# Fitting a two-helix minibinder to fission yeast protein C211.05

The target was uncharacterized protein C211.05 from Schizosaccharomyces pombe: MADRLRSQAKLEQLQARYVGVGNAFTTKYEWMVNQHRDTLSSVVGHPPLLAYMATALGEPRVQVRKNLLEKMIMPCGPPPPSNQF

The starting binder had 71 residues: SEEEKRRLLEAFLEHLRRKTRVFESFLEELKEQAKTDPENAEFIEEIIAWAESFLREFESLREAAERAMRQ

Computed backbone of the complex, before any changes:
């Protein structure tokens, strides 16, 4: 929550200060988020791949899936320490 | 099957290599922009920090996928 609010406030500050440049930065930020979500969704949406990854990480599949979904929802900061990937 | 596992992990590793190359190219462009636009350098550095964070996550996924290949 706090990291997401802080990131949104930071983005709004950039947009307000650099109207022409802010739109370019906003587009670059959104592009990065989309690339990250694309990568995470390819694992979440492919159960055999998720299973192989979870085994390699030493984590239950359910926990890995949960962590990836949380990162897809909140891409703008590190997750809480207990949800490390 | 071991062959299906290898195919899936190799495809994912190739996906990660593509994303990493694109982000590294993007980072280089941002670093050049920070040099040529000192008035906006602090804000460009914040975008650089975000890009580096995503790269670390891609590297983490790559390491896990490589480990899975060895098992």
């Amino acid at each position: 929550m706090a990291d997401r609010l802080r990131s949104q406030a930071k983005l709004e500050q950039l947009q307000a200060r650099y109207v022409g440049v802010g739109n370019a930065f906003t587009t670059k930020y959104e592009w990065m988020v989309n690339q990250h979500r694309d990568t995470l969704s390819s694992v979440v949406g492919h159960p055999p791949l998720l299973a192989y990854m979870a085994t390699a990480l030493g984590e239950p599949r359910v926990q890995v899936r949960k962590n990836l979904l949380e990162k897809m929802i909140m891409p703008c900061g590190p997750p809480p320490p207990s949800n490390q990937f | 099957s071991e062959e299906e596992k290898r195919r899936l992990l190799e495809a994912f590793l190739e996906h990660l290599r593509r994303k990493t190359r694109v982000f590294e190219s993007f980072l280089e462009e941002l670093k050049e922009q920070a040099k040529t636009d000192p008035e906006n350098a602090e804000f460009i550095e914040e975008i650089i920090a975000w890009a580096e964070s995503f790269l670390r996550e891609f590297e983490s996924l790559r390491e896990a996928a490589e480990r899975a290949m060895r098992q």

The site was mostly helical, running from target Tyr18 and Phe25, past target Met32, His36 and Thr39, to a largely hydrophobic patch around target Leu49, Tyr52 and Met53. Below, residues not labelled as the target's belong to the binder. Every structure and effect on binding was computed by a predictive model, not measured.

## From the hydrophobic patch to the polar middle

The first candidate, Leu61→Met/Ala68→Tyr, was predicted to weaken binding greatly and was dropped. Met61 reached target Phe85, while Tyr68 extended beyond alanine's partner, target Tyr52, to target Thr55 and Ala56. Arg67 lost its hydrogen bond to the target backbone, so the added bulk may have displaced useful contacts.

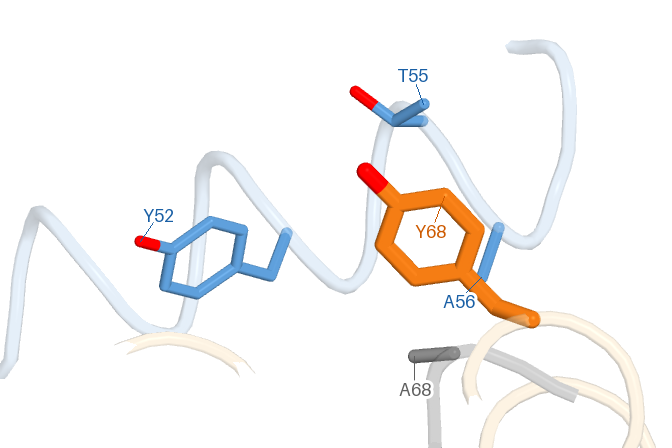
Ala68→Tyr beside target Tyr52, Thr55 and Ala56, with the old side chain gray, the new one orange and target residues blue. Throughout, dashed lines are the polar contacts of just the one model drawn; the description keeps to bonds found in a majority of the models.

Lys19→Tyr/Ala65→Leu also underperformed badly in silico. Lys19 had formed a hydrogen bond with target Gln35 and a salt bridge with target Asp38, while Ala65 had grazed target Met53. This candidate could not be placed reliably, leaving the cause unclear.

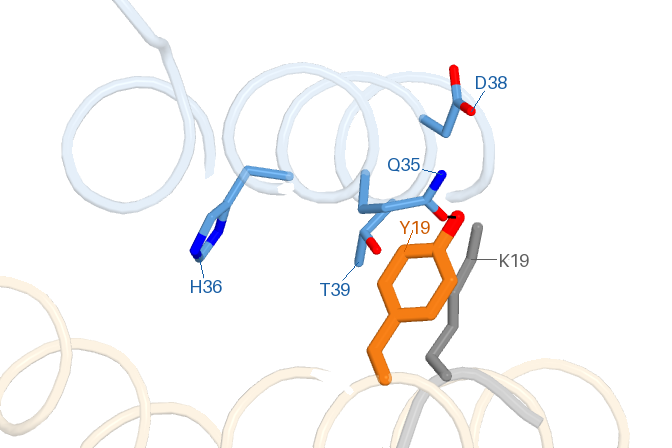
Lys19→Tyr with target Gln35, His36, Asp38 and Thr39.

With Ile47→Met/Ser53→Gly/Glu57→Asp, the modelled interaction got slightly stronger, giving a new running best. Flexible Met47 kept isoleucine's contact with target Phe25 and added target Lys28 and Met32. Asp57 preserved a hydrogen bond to target His36 and paired its negative charge with target Lys71. Position 53 made no lasting contact, and no single substitution could be credited.

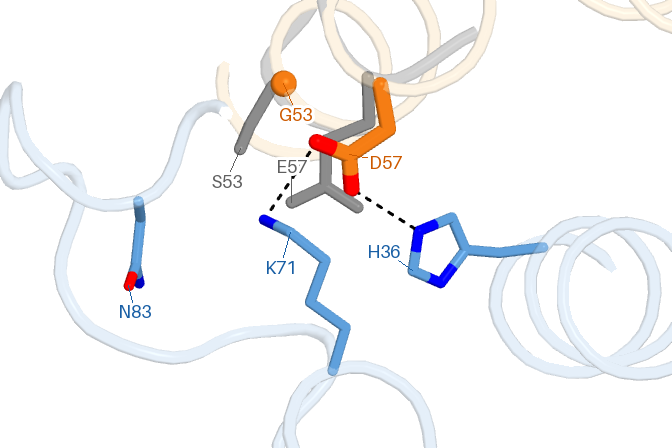
Glu57→Asp and Ser53→Gly with target His36, Lys71 and Asn83.

## Along the central target helix

Phe26→Gly/Glu46→Pro/Met47→Gln left predicted binding about the same and was not kept. The ring lying against target Lys28, Trp31 and Met32 disappeared, as did Glu46's salt bridge to target Lys10, while Gln47 still met target Phe25. New contacts with the target's N-terminus may have compensated.

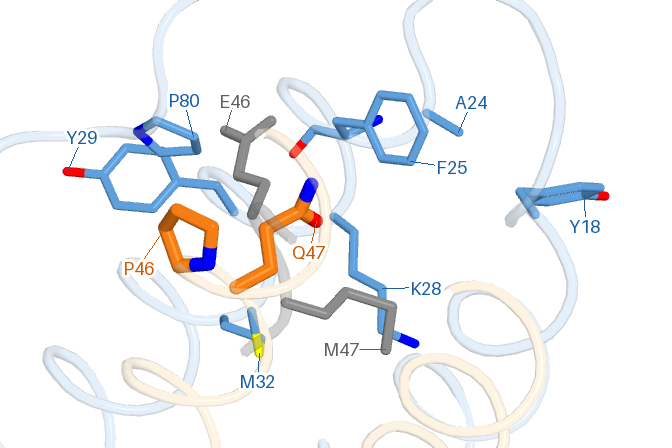
Met47→Gln and Glu46→Pro with target Phe25, Lys28, Met32 and Pro80.

Phe23→Gln was expected to hurt binding and was rejected. Glutamine stayed against target Met32 and Gln35, even hydrogen-bonding to the former's backbone, but lost target Trp31. A polar bond was apparently a poor replacement for the ring's hydrophobic surface.

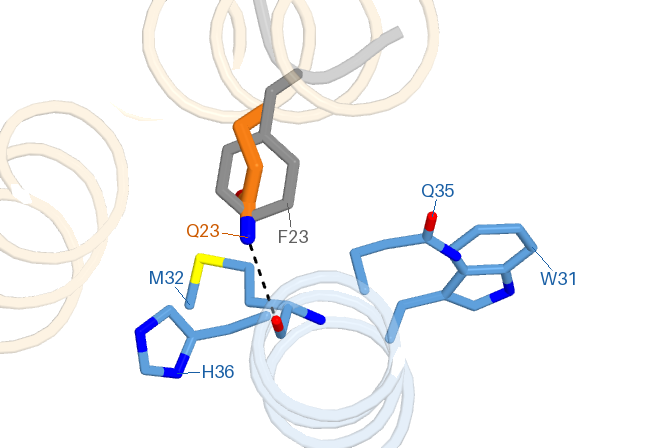
Phe23→Gln beside target Trp31, Met32 and Gln35.

Phe12→Val/Met47→Ile/Arg56→Tyr made the modelled interaction much weaker. Phe12 had spanned target Thr39, Val43, Leu49 and Met53, whereas valine reached only target Leu49. Ile47 retained just target Phe25, and Tyr56 found target Pro79 and Asn83. Underfilling the hydrophobic patch was a plausible cause, though not an isolated one.

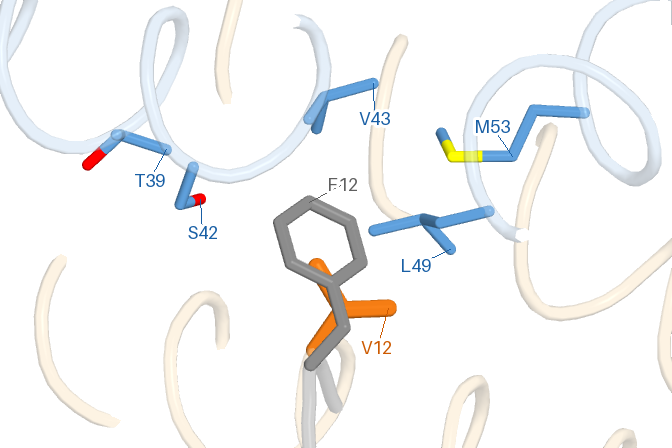
Phe12→Val with target Thr39, Val43, Leu49 and Met53.

## The two ends of the interface

Glu29→Gln/Asn40→Tyr made little difference in silico, so the running best stood. Both original residues had only skimmed the target. Gln29 had no steady partner, while Tyr40 lay against target Phe25 and hydrogen-bonded to the backbone of target Gly20, gains perhaps offset by losses elsewhere.

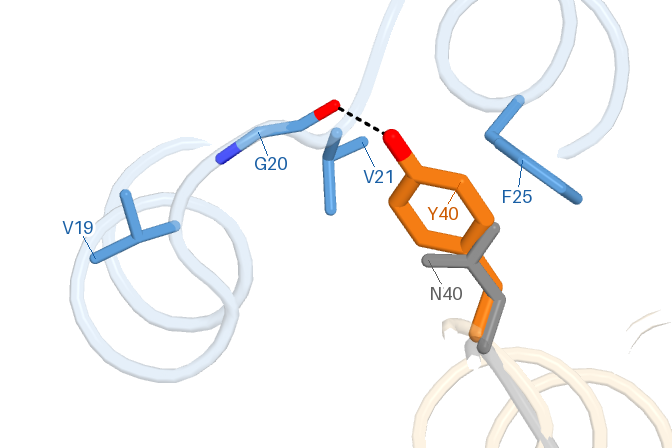
Asn40→Tyr near target Gly20, Val21 and Phe25.

Arg56→Tyr/Ala68→Phe was predicted to weaken binding sharply. Tyr56 reached the target's tail, which arginine had not, and Phe68 added target Thr55, but Phe12 lost target Thr39 and Met53. Both candidates with a ring at 68 had fared badly, suggesting limited room, although the same outcome had followed both uses of Tyr56.

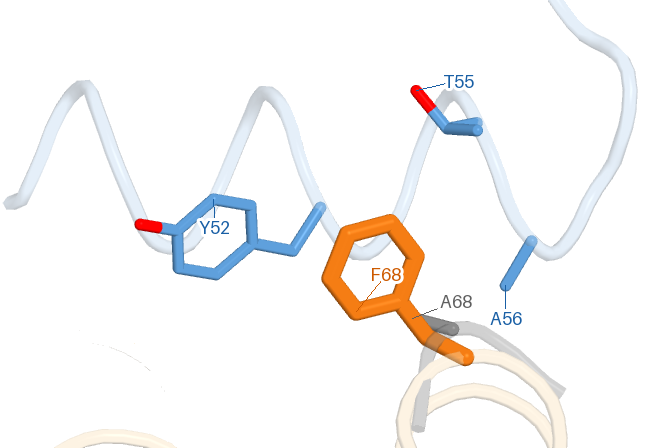
Ala68→Phe beside target Tyr52, Thr55 and Ala56.

## The face of the first binder helix

Lys19→Thr slightly outperformed the running best in silico and replaced it. Threonine gave up lysine's bonds to target Gln35 and Asp38 without finding a steady partner, so the contacts did not explain the gain.

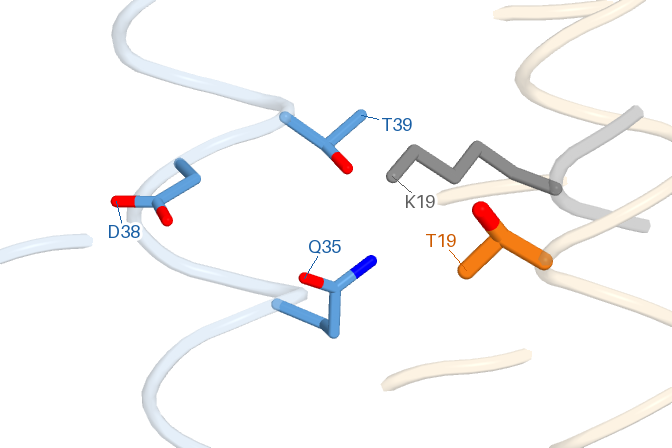
Lys19→Thr with target Gln35, Asp38 and Thr39.

Leu8→Trp/Phe23→Met/Leu61→Ile was expected to hurt binding severely. Trp8 gained target Ser42 but lost target Pro48 and Tyr52, Met23 held only target Met32, and Ile61 traded target Phe85 for target Thr39 and Val43. The binder shifted, suggesting that shape mattered even when side chains stayed hydrophobic.

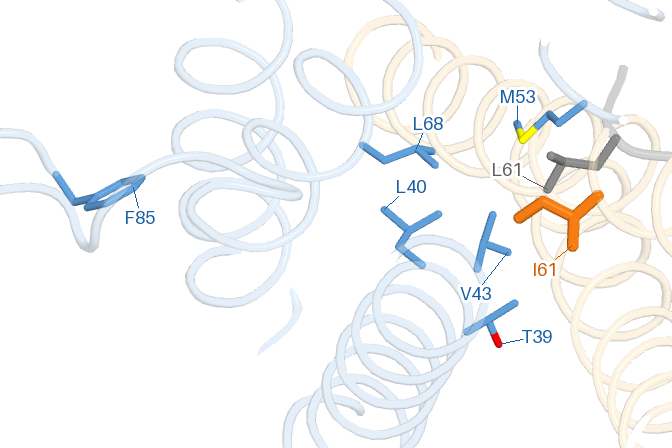
Leu61→Ile with target Thr39, Val43, Met53 and Phe85.

With Phe12→Met/Met47→Asn, the modelled interaction got slightly weaker. Met12 kept target Val43 and Leu49 but lost target Thr39 and Met53, and the short, polar Asn47 left target Phe25 and Tyr29. Methionine may have filled the ring's space better than valine, though the accompanying substitutions differed.

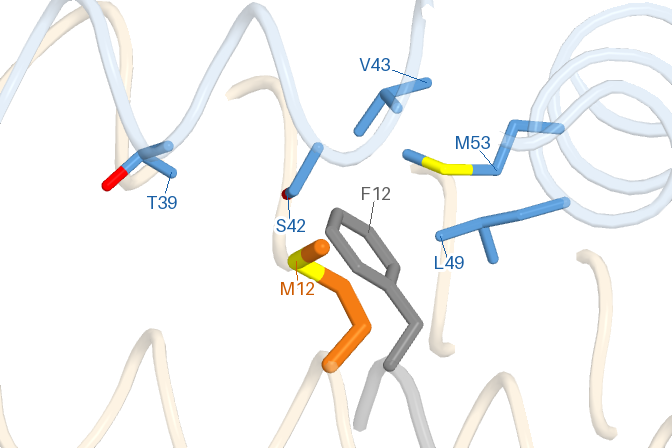
Phe12→Met among target Thr39, Val43, Leu49 and Met53.

Phe26→Gly alone was predicted to be roughly neutral and was not adopted. Phenylalanine had rested on target Lys28 and Met32, while glycine merely brushed the former. New contacts from Leu30 and Gln33 may have covered for the ring.

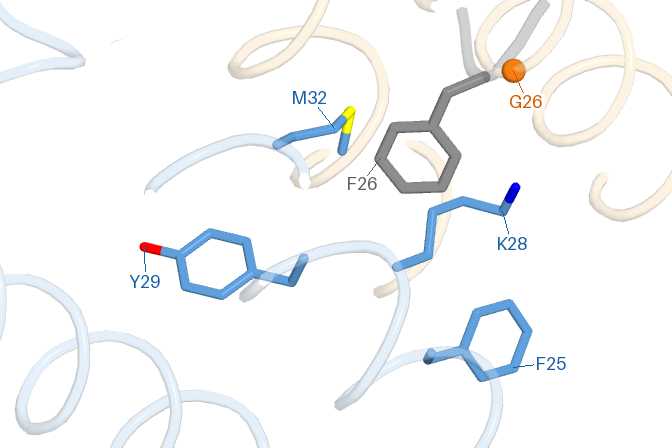
Phe26→Gly with target Phe25, Lys28, Tyr29 and Met32.

Gln33→Asp likewise left modelled binding about level and was set aside. A glancing contact with target Phe25 gave way to a salt bridge with target Lys28. Such charge pairs often yield little because water competes for both partners.

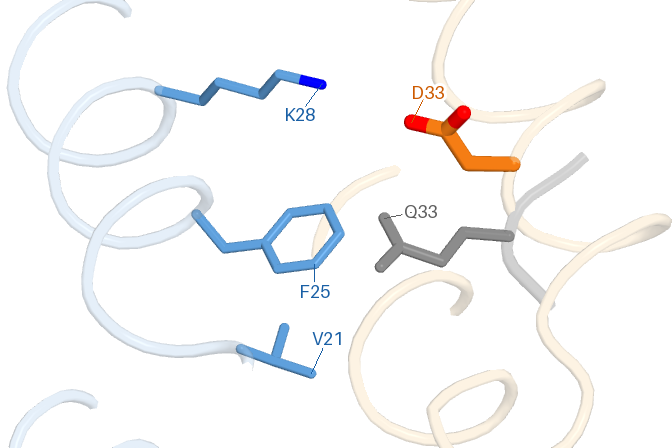
Gln33→Asp near target Phe25 and Lys28.

## Around target Tyr29

Asn40→Phe/Trp50→Met/Phe58→Asn roughly matched the running best in silico without replacing it. Position 40 moved from target Tyr18 to target Val21, and Met50 kept most of tryptophan's partners, including target Tyr29. Asn58 largely surrendered target His36 and Thr39, so its former ring seemed dispensable in this combination.

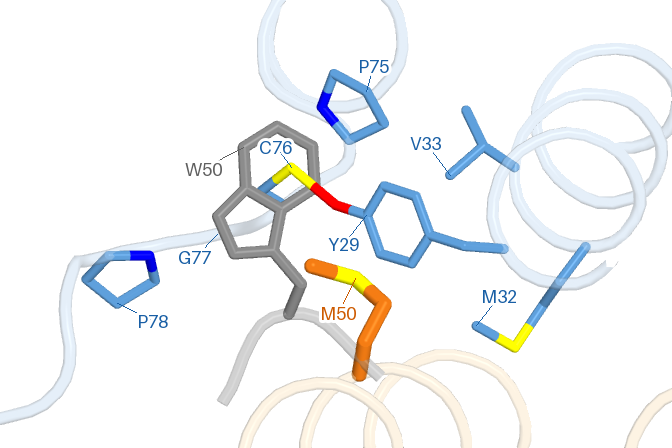
Trp50→Met with target Tyr29, Met32, Pro75 and Cys76.

Gln33→Asp/Trp50→Ala was predicted to strengthen binding slightly and was carried forward. Asp33 again paired with target Lys28. Alanine only grazed target Tyr29 and gave up target Val33, Pro75 and Cys76. Since Asp33 alone had been neutral, the gain probably involved Ala50, although the lost contacts did not explain it.

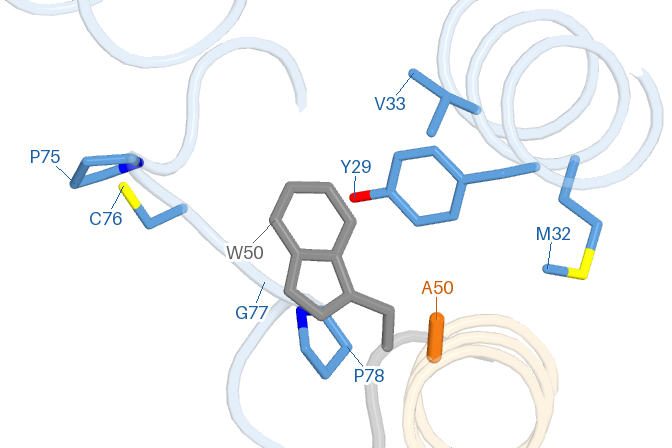
Trp50→Ala with target Tyr29, Val33, Pro75 and Cys76.

Arg17→Glu/Ala51→Val/Glu63→Arg was expected to help slightly and became the running best. Val51 kept alanine's contact with target Met32 and added target Tyr29, plausibly filling a small hydrophobic gap. Positions 17 and 63 had no steady partners before or after, but their charge reversals could have contributed.

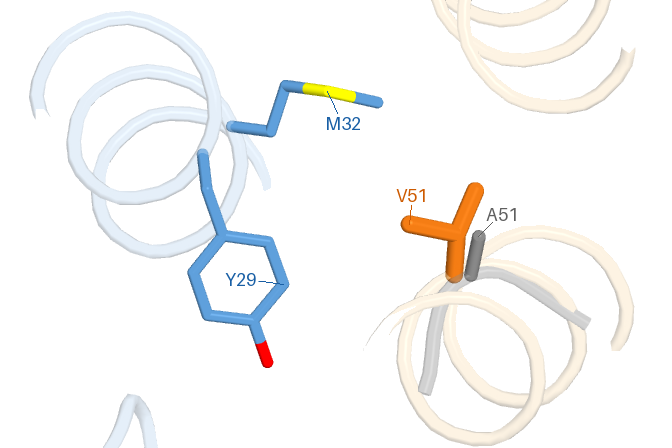
Ala51→Val beside target Tyr29 and Met32, with the old binder laid onto the new pose.

## Between target Tyr29 and Thr39

The reversion Thr19→Lys scarcely changed predicted binding, so threonine stayed. Lysine hydrogen-bonded to target Gln35 and Thr39, where threonine had hardly reached the former. Polar bonds from this position again seemed to add little.

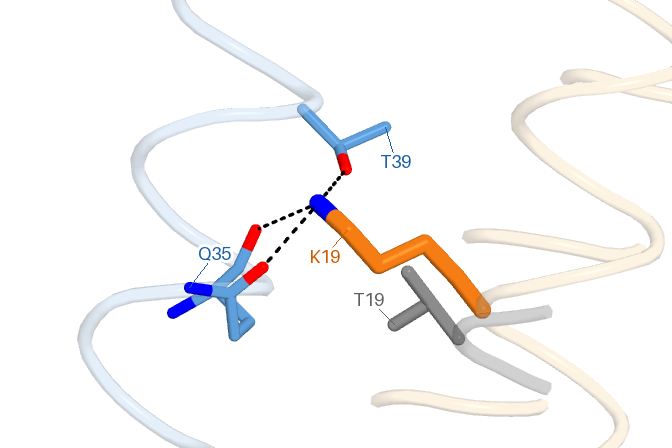
Thr19→Lys with target Gln35 and Thr39.

Ala50→Pro was about neutral in silico and was not kept. Proline maintained the contact that alanine by then made with target Tyr29 and added target Cys76, with no evident benefit.

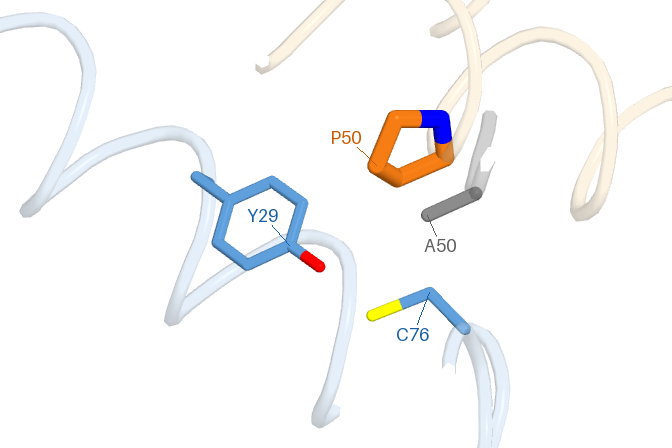
Ala50→Pro beside target Tyr29 and Cys76.

Phe23→Trp/Asn40→Gln/Phe58→Tyr made the modelled interaction far weaker. Trp23 added target Trp31, Gln40 moved from target Leu14 to target Phe25, and Tyr58 gained a hydrogen bond to target His36. However, the binder shifted and Phe12 lost target Thr39, perhaps because the larger rings crowded the centre.

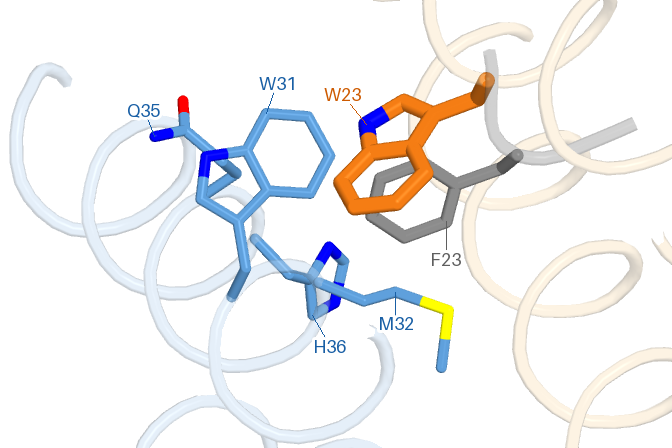
Phe23→Trp with target Trp31, Met32, Gln35 and His36.

## The whole interface

The overall best design carried Arg17→Glu/Lys19→Thr/Gln33→Asp/Ile47→Met/Trp50→Ala/Ala51→Val/Ser53→Gly/Glu57→Asp/Glu63→Arg. Its slight gains added up to a design that far outperformed the start in silico, with a confidently predicted interface.

Its sequence was: SEEEKRRLLEAFLEHLERTTRVFESFLEELKEDAKTDPENAEFIEEMIAAVEGFLRDFESLRRAAERAMRQ

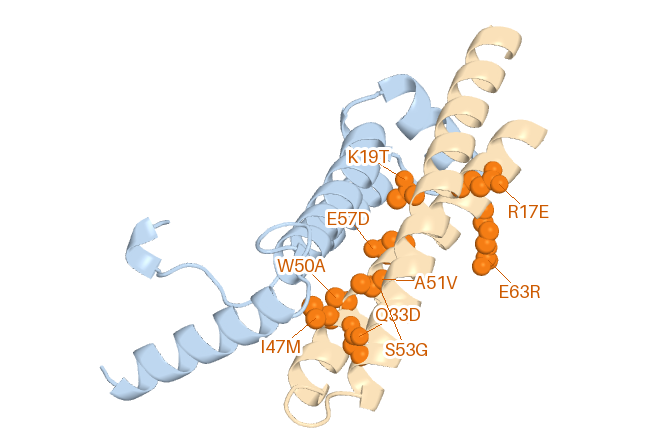
The final complex, with the target pale blue, the binder pale orange and side chains that differ from the start as orange spheres.

The predictions favored a closely fitted hydrophobic core. The clearest case was phenylalanine at 23, against target Met32 and Gln35. Combined substitutions also pointed to phenylalanine at 12, against target Val43, Leu49 and Met53, with Leu8 and Leu61 on the same patch. His15, hydrogen-bonded to target Thr39, and Phe54, against target Val33 and His36, were part of the interface but never varied.

On the second helix, the favored combinations placed flexible, hydrophobic Met47, small Ala50 and compact Val51 around target Tyr29, with acidic Asp57 meeting target His36 and Lys71. Position 26 did not need its ring, position 50 accepted several shapes, and position 19 took threonine or lysine.

The predictions argued against polar glutamine at 23 and, less directly, against shrinking 12, putting rings at 68, or enlarging 8, 23 and 58. Added hydrogen bonds and salt bridges were no reliable guide to stronger predicted binding, and preserving the fit of the core appeared to matter more.